The target is holo-[acyl-carrier-protein] synthase from Gammaproteobacteria, the enzyme that attaches a phosphopantetheine arm to acyl carrier protein. The site lies mainly across its beta strands, where aliphatic side chains and a tryptophan form a nonpolar surface next to an acidic loop.

Target sequence: MIRSIGIDLVARTRIERSLDRFGDRFVSKVLDDRERRRFEKLSGDRIGYLARRFAGKEAVAKALGTGMRQGVSFKQIGIRKRLDGSPWVELVGAALTRLGTDHIHISLSDEREYAIAWVVIEFSGG

The starting binder is an 80-residue minibinder: SATVIFKLKTKDGKKITIRVEIKDNKVVKVEYKGDVSDVIERMVKYQMRYPLPPEVFAKALKKAFEELLGLEVEVELKKN

Modelled complex:
């Protein structure tokens, strides 16, 4: 049974502008330590990486019902990849508490101009 | 303007059609055929809040239906 859904859409140009204005502070706000280490080693599309994480984490926060408020923050939401490349969500802190024992799933789409994230939270019994 | 047609097949074989008419990157009409679940309808309603090119609308929602709901999805995009 579906508990909630969340969607977020981020223009790549918004990410570019945020990097331009805030630099490392923006990266540190959005990425957790594992994501930051991966980001620093990227040889490719850094804007896309940030855009997908930004959109994904916003969609998670919306699905949790909090937004980035009530103790929920970007660093509490990790967007991980399985070996087949599919994304999954790892939560800590207030974000994990809000999820409880339920199951969270994420789908990420990347387009030249946008990153789009969908999140579904399922009740654990259903 | 454009029309995006999603042809969905559930795991138990039920067929659902969703027709979305888009003008100037905004959804102006949605039609459902078949036994559309609440979650499918909510996903369409949530995505339509964002102005999106028809190609992006189609790609993102198809992927979400497949990955999050396990649906078989075919999409037709017709430009007018």
């Amino acid at each position: 049974m579906i508990r909630s859904i969340g969607i977020d859409l981020v223009a790549r140009t918004r990410i570019e502008r945020s990097l331009d204005r805030f630099g490392d502070r923006f990266v540190s706000k959005v990425l957790d330590d594992r994501e930051r280490r991966r980001f620093e080693k990227l040889s490719g599309d850094r804007i896309g990486y940030l855009a997908r994480r930004f959109a994904g984490k916003e969609a998670v926060a919306k699905a949790l019902g909090t937004g980035m408020r009530q103790g929920v923050s970007f660093k509490q939401i990790g967007i991980r990849k399985r070996l087949d490349g599919s994304p999954w969500v790892e939560l800590v802190g207030a974000a994990l508490t809000r999820l409880g024992t339920d199951h969270i799933h994420i789908s990420l789409s990347d387009e030249r101009e946008y990153a789009i994230a969908w999140v579904v939270i399922e009740f654990s019994g259903g | 303007s454009a029309t995006v047609i999603f042809k969905l097949k559930t795991k138990d074989g039920k067929k659902i059609t969703i027709r979305v008419e888009i003008k100037d990157n905004k959804v102006v009409k949605v039609e459902y055929k078949g036994d559309v679940s609440d979650v499918i309808e909510r996903m369409v309603k949530y995505q339509m809040r964002y102005p999106l090119p028809p190609e992006v609308f189609a790609k993102a929602l198809k992927k979400a239906f497949e990955e999050l709901l396990g649906l078989e999805v075919e999409v037709e995009l017709k430009k007018n």

Two binder helices and their connecting loop cover the site. The first helix lies against target I2, I5, I7 and W118, the loop reaches target L9, Y114 and I116, and the second helix runs from target E111 past W118 to H105. Every structure and effect described here is computed, and none has been confirmed by experiment. Each mutant is made from and compared with the reference, the best design so far.

The first mutant combines Q to N at position 47, L to Y at position 61 and L to R at position 68. It is expected to be a much weaker binder. All three original residues touch target W118, and binder L68 also meets target H105, I106, S107 and V120. The mutant cannot be placed reliably on the target. A charge on this largely nonpolar patch is a plausible cause, but the edits cannot be judged separately.

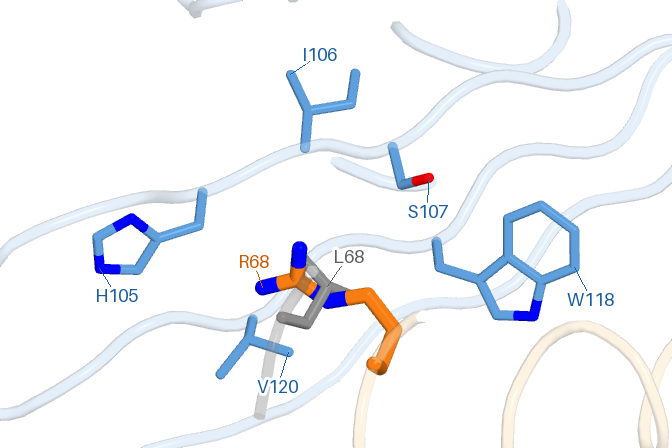
L to R at position 68, with the old side chain gray, the new one orange, and target H105, I106, S107, W118 and V120 blue. Here and below, any dashes link polar atoms that lie close in one sampled model; a bond that most other predictions lack is treated as absent in the text.

With L to M at position 68, in the second helix, a weaker binder is expected. Methionine keeps target S107, W118 and V120 and adds V119, but gives up H105 and I106. Both side chains are nonpolar, so leucine's branched shape may be the better fit.

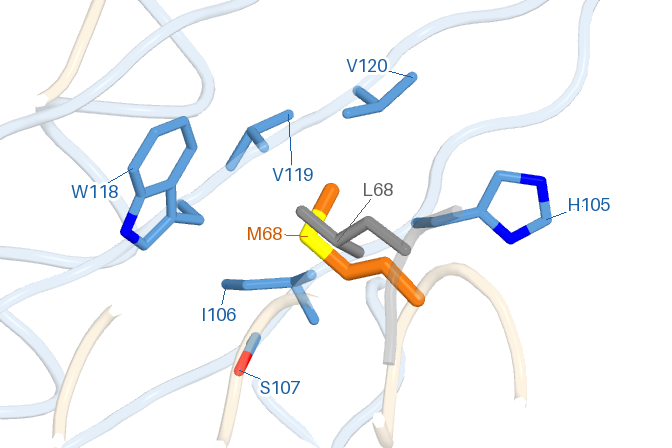
L to M at position 68, among target H105, I106, S107, W118, V119 and V120.

Changing L to N at position 61, on the same helix, is expected to give a weaker binder. Asparagine still touches target W118, but binder Y46 loses that ring, and binder Q47 loses both its hydrogen bond to it and its contact with target I7. The leucine may help hold the first helix in place.

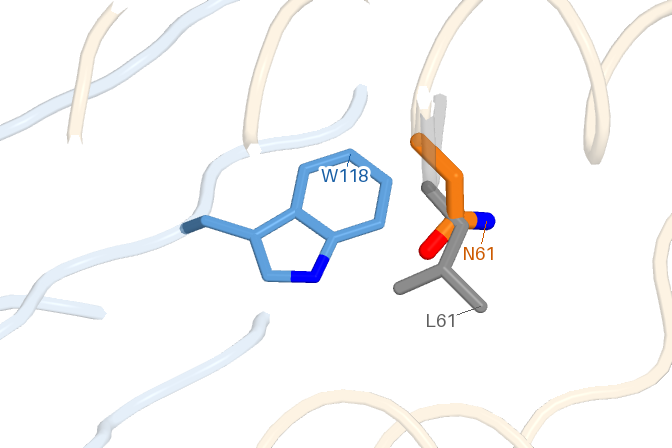
L to N at position 61, beside target W118.

The next mutant carries Y to L at position 46, Y to W at position 50 and A to V at position 64, and is expected to be a far weaker binder. In the reference, binder Y46 covers target I5, I7 and W118, and binder A64 sits against W118. Binder Y50, in the loop, touches target I7 and L9 and hydrogen-bonds to target K62 and the I7 backbone. No dependable arrangement emerges for the mutant, so crowding at position 50 or 64 is only a guess.

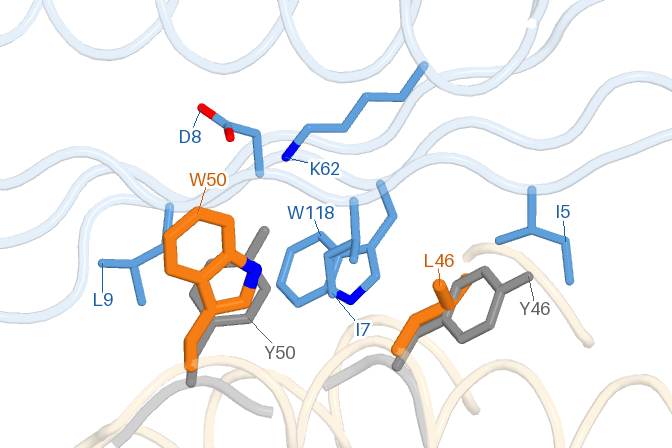
Y to W at position 50 and Y to L at position 46, with target I5, I7, L9, K62 and W118.

For Q to A at position 47, in the first helix, the expectation is a weaker binder. Alanine still meets target W118, but cannot hydrogen-bond to it and no longer reaches target I7. Binder Y46 and A60 also lose target W118 and I116, respectively. A methyl group is probably too short to fill this space.

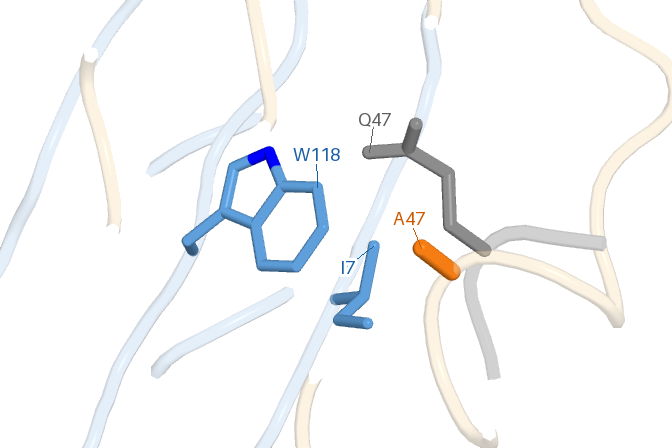
Q to A at position 47, next to target I7 and W118.

Taken alone, Y to L at position 46 is expected to make a stronger binder, and this mutant becomes the reference. Leucine keeps target I5 and W118 but loses I7, and the salt bridge from binder K59 to target E111 disappears. These losses do not explain the gain. The result does suggest that the earlier triple mutant containing this edit suffered from its other changes.

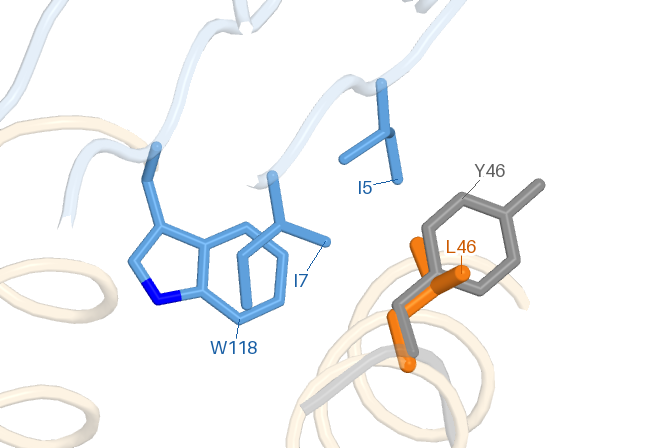
Y to L at position 46, against target I5, I7 and W118.

One turn back along the first helix, R to W at position 42 yields what is expected to be a weaker binder. Tryptophan retains arginine's contact with target I5 and adds S4, while binder P53 settles against target Y114. Nothing in these contacts accounts for the decline, though a flexible, charged side chain may suit the rim of the site better.

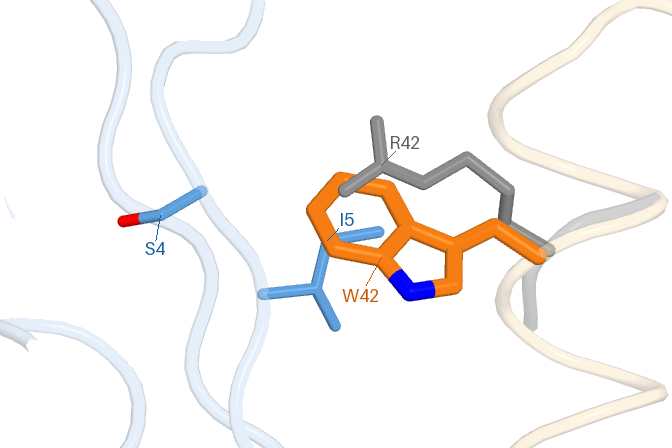
R to W at position 42, near target S4 and I5.

Together, P to I at position 53, A to V at position 60 and L to F at position 61 are expected to produce a much weaker binder. Proline only grazes target R112 and Y114, whereas isoleucine rests on R112. Positions 60 and 61 keep target I116 and W118, respectively, but binder Q47 loses target I7. Three larger side chains may disturb how the helices sit, with no single edit clearly responsible.

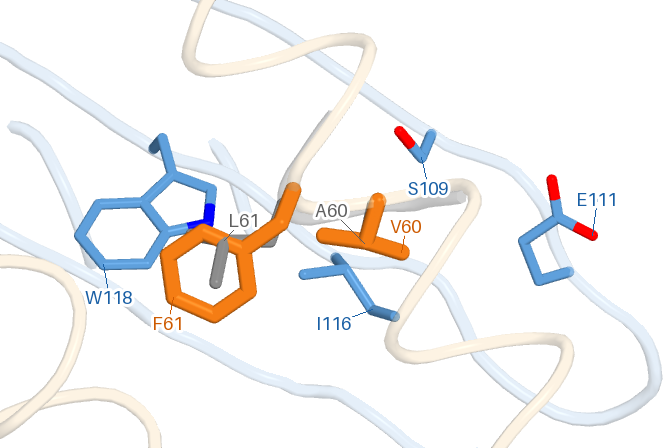
A to V at position 60 and L to F at position 61, with target S109, E111, I116 and W118.

Another mutant joins V to E at position 39, E to R at position 55 and A to N at position 60. It is expected to be a stronger binder, so all three edits join L46 in the reference. Position 39 keeps target I2 but leaves I5, position 55 trades a salt bridge with target R112 for one with E111, and position 60 stays on target I116. Binder L46 now reaches target I7, and binder K59 again pairs with target E111. More positive charge facing the acidic loop may help, although no edit is tested alone.

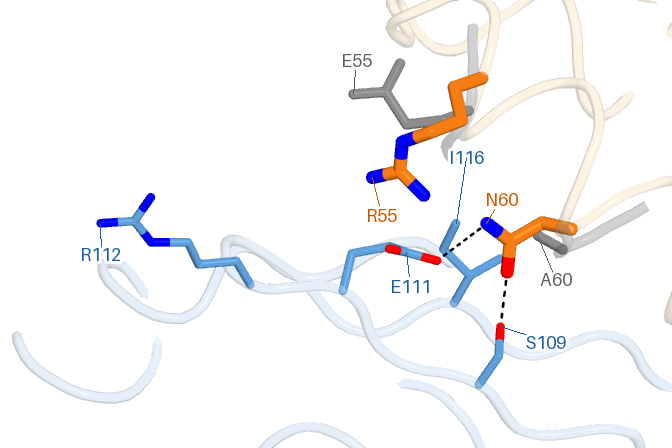
A to N at position 60 and E to R at position 55, with target S109, E111, R112 and I116.

From M to W at position 43, a far weaker binder is expected. This first-helix methionine lies against target I5 and W118, and with tryptophan the binder's placement becomes uncertain. A rigid double ring probably cannot fit where a slim, flexible chain does.

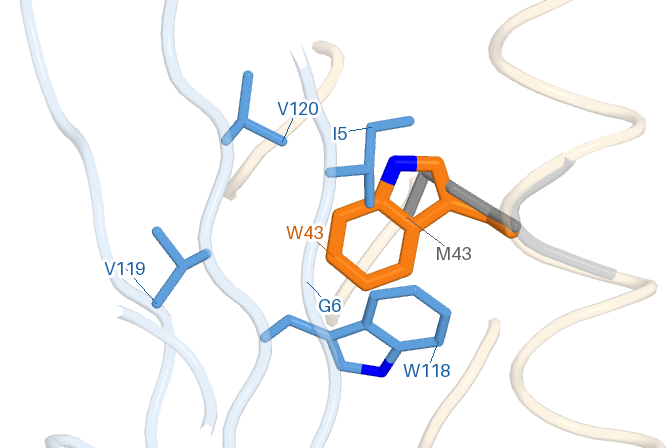
M to W at position 43, overlaid on the reference pose, with target I5, W118 and V120.

In the loop, L to D at position 52 is expected to make a much weaker binder. Leucine nestles among target L9, Y114 and I116, while the mutant has no well-defined position on the target. Aspartate would remove that nonpolar packing and bring a charge that is costly to take out of water.

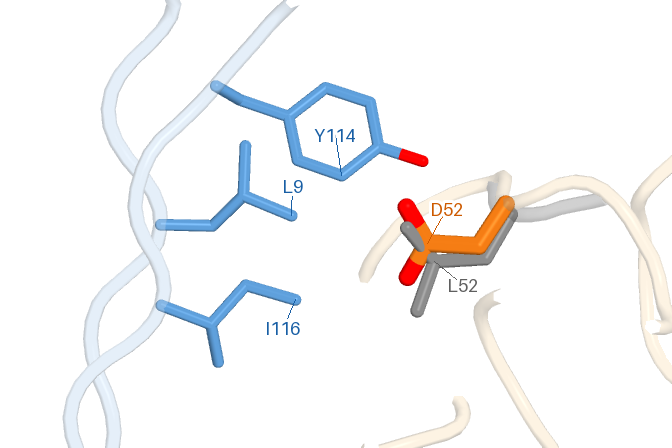
L to D at position 52, overlaid on the reference pose, with target L9, Y114 and I116.

The mutant with Q to L at position 47 is expected to be a stronger binder and takes over as the reference. The outgoing glutamine touches target I7 and W118 but by now lacks its hydrogen bond to the ring. Leucine keeps both contacts, binder N60 gains a hydrogen bond to target W118, and binder Y50 loses its bond to target K62. Read alongside the alanine mutant, this suggests that position 47 needs enough nonpolar bulk, while another residue can supply the tryptophan's polar partner.

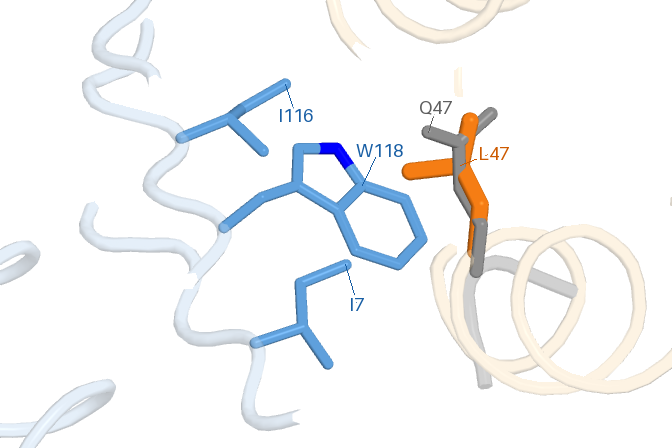
Q to L at position 47, with target I7, I116 and W118.

Changing M to R at position 43 is expected to leave a far weaker binder. Where methionine covers target I5 and W118, arginine gives no trustworthy complex. It is also long and flexible, so its bulkier, charged tip is the likely problem in these nonpolar surroundings.

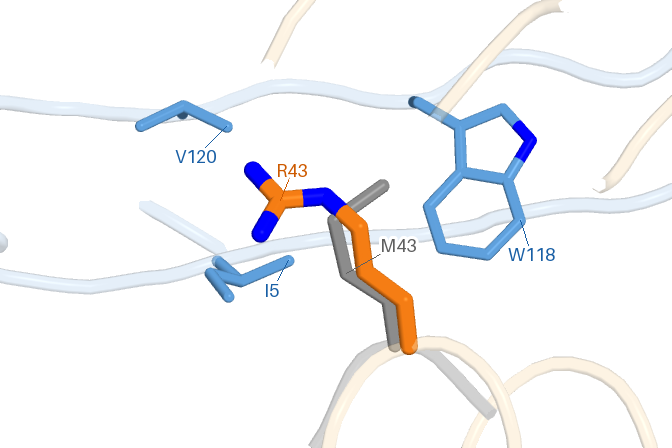
M to R at position 43, near target I5, W118 and V120.

With K to F at position 63, in the second helix, the design is expected to be a much weaker binder. Lysine hydrogen-bonds to the backbone of target L108. Phenylalanine has no side-chain donor and finds no lasting contact, and binder L52 loses target I116. The backbone bond may therefore help anchor this side of the interface.

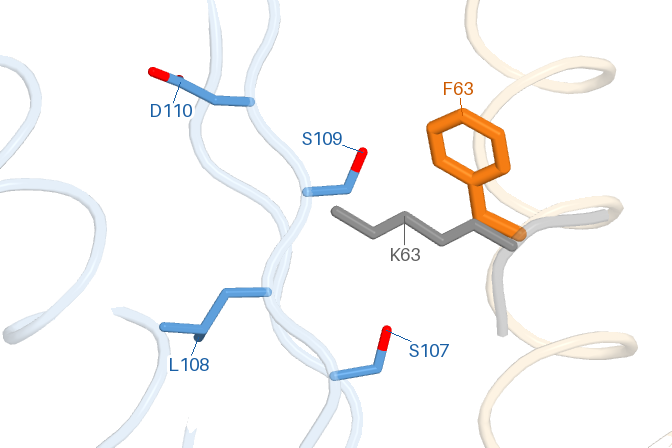
K to F at position 63, alongside target S107, L108, S109 and D110.

For N to Y at position 60, a far weaker binder is expected. Tyrosine keeps target I116, adds L9, S109 and E111, and hydrogen-bonds to the backbone of target Y114. However, the hydrogen bond to target W118 goes, as does binder L52's contact with target I116. The ring seems to win its new contacts by disrupting better ones.

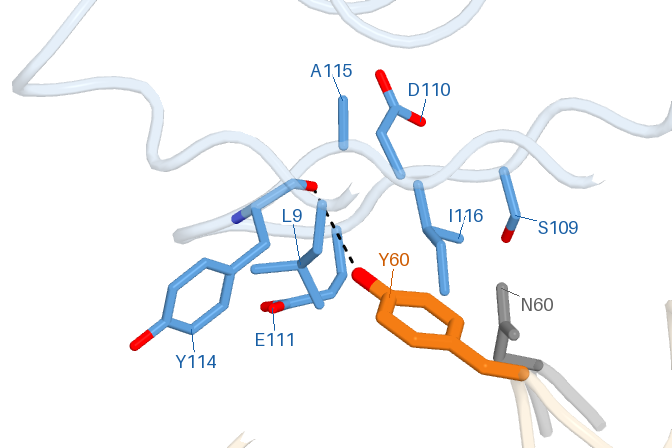
N to Y at position 60, among target L9, S109, E111, Y114 and I116.

The edit L to E at position 68 is expected to give a much weaker binder. Leucine spans target H105, I106, S107, W118 and V120, whereas the glutamate mutant cannot be positioned with any certainty. As the earlier arginine also hints, this patch appears to tolerate charge poorly.

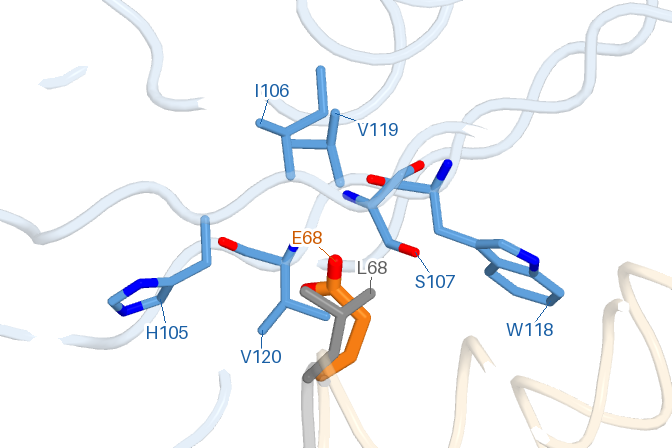
L to E at position 68, overlaid on the reference pose, with target H105, I106, S107, W118 and V120.

A mutant carrying L to I at position 68 is expected to be a weaker binder. Isoleucine holds target S107, W118 and V120 but, like methionine, loses H105 and I106, and binder R42 loses target I5. The two isomers differ only in where they branch, which points to shape as the cause.

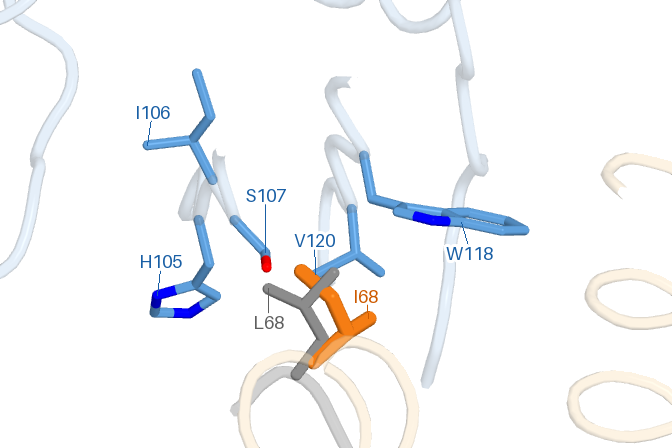
L to I at position 68, with target H105, I106, S107, W118 and V120.

The best design overall carries V to E at position 39, Y to L at position 46, Q to L at position 47, E to R at position 55 and A to N at position 60. It is expected to be a much stronger binder than the starting design, and its interface is predicted with confidence.

Final sequence: SATVIFKLKTKDGKKITIRVEIKDNKVVKVEYKGDVSDEIERMVKLLMRYPLPPRVFAKNLKKAFEELLGLEVEVELKKN

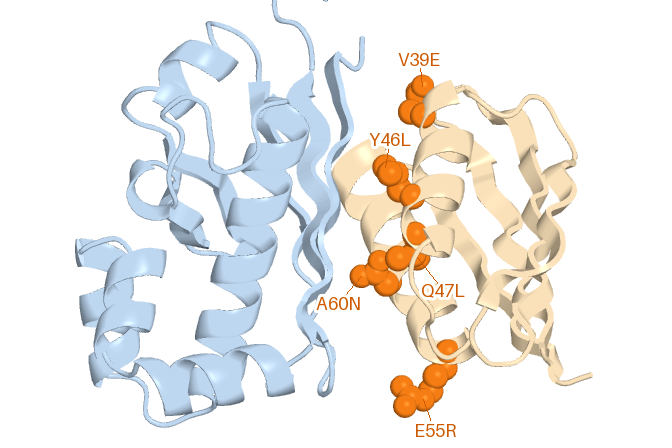
The whole final complex, with the target pale blue, the binder pale orange and the side chains that differ from the start as orange spheres.

Against this target, the predictions favor a closely fitted nonpolar layer over its I5, I7, L9, I116 and W118. On the binder, that means methionine at 43 and leucine at 46, 47, 52, 61 and 68, with Y50 and A64 retained, though neither is tested alone. They also favor a few polar partners: lysine at 63 for the target L108 backbone, a compact asparagine at 60 for target W118 and, less certainly, positive charge at 55 and 59 near target E111. They disfavor charge at binder positions 43, 52 and 68, aromatic rings at 42, 43, 60 and 63, alanine at 47 and asparagine at 61. At position 68, even close relatives of leucine are expected to make a weaker binder.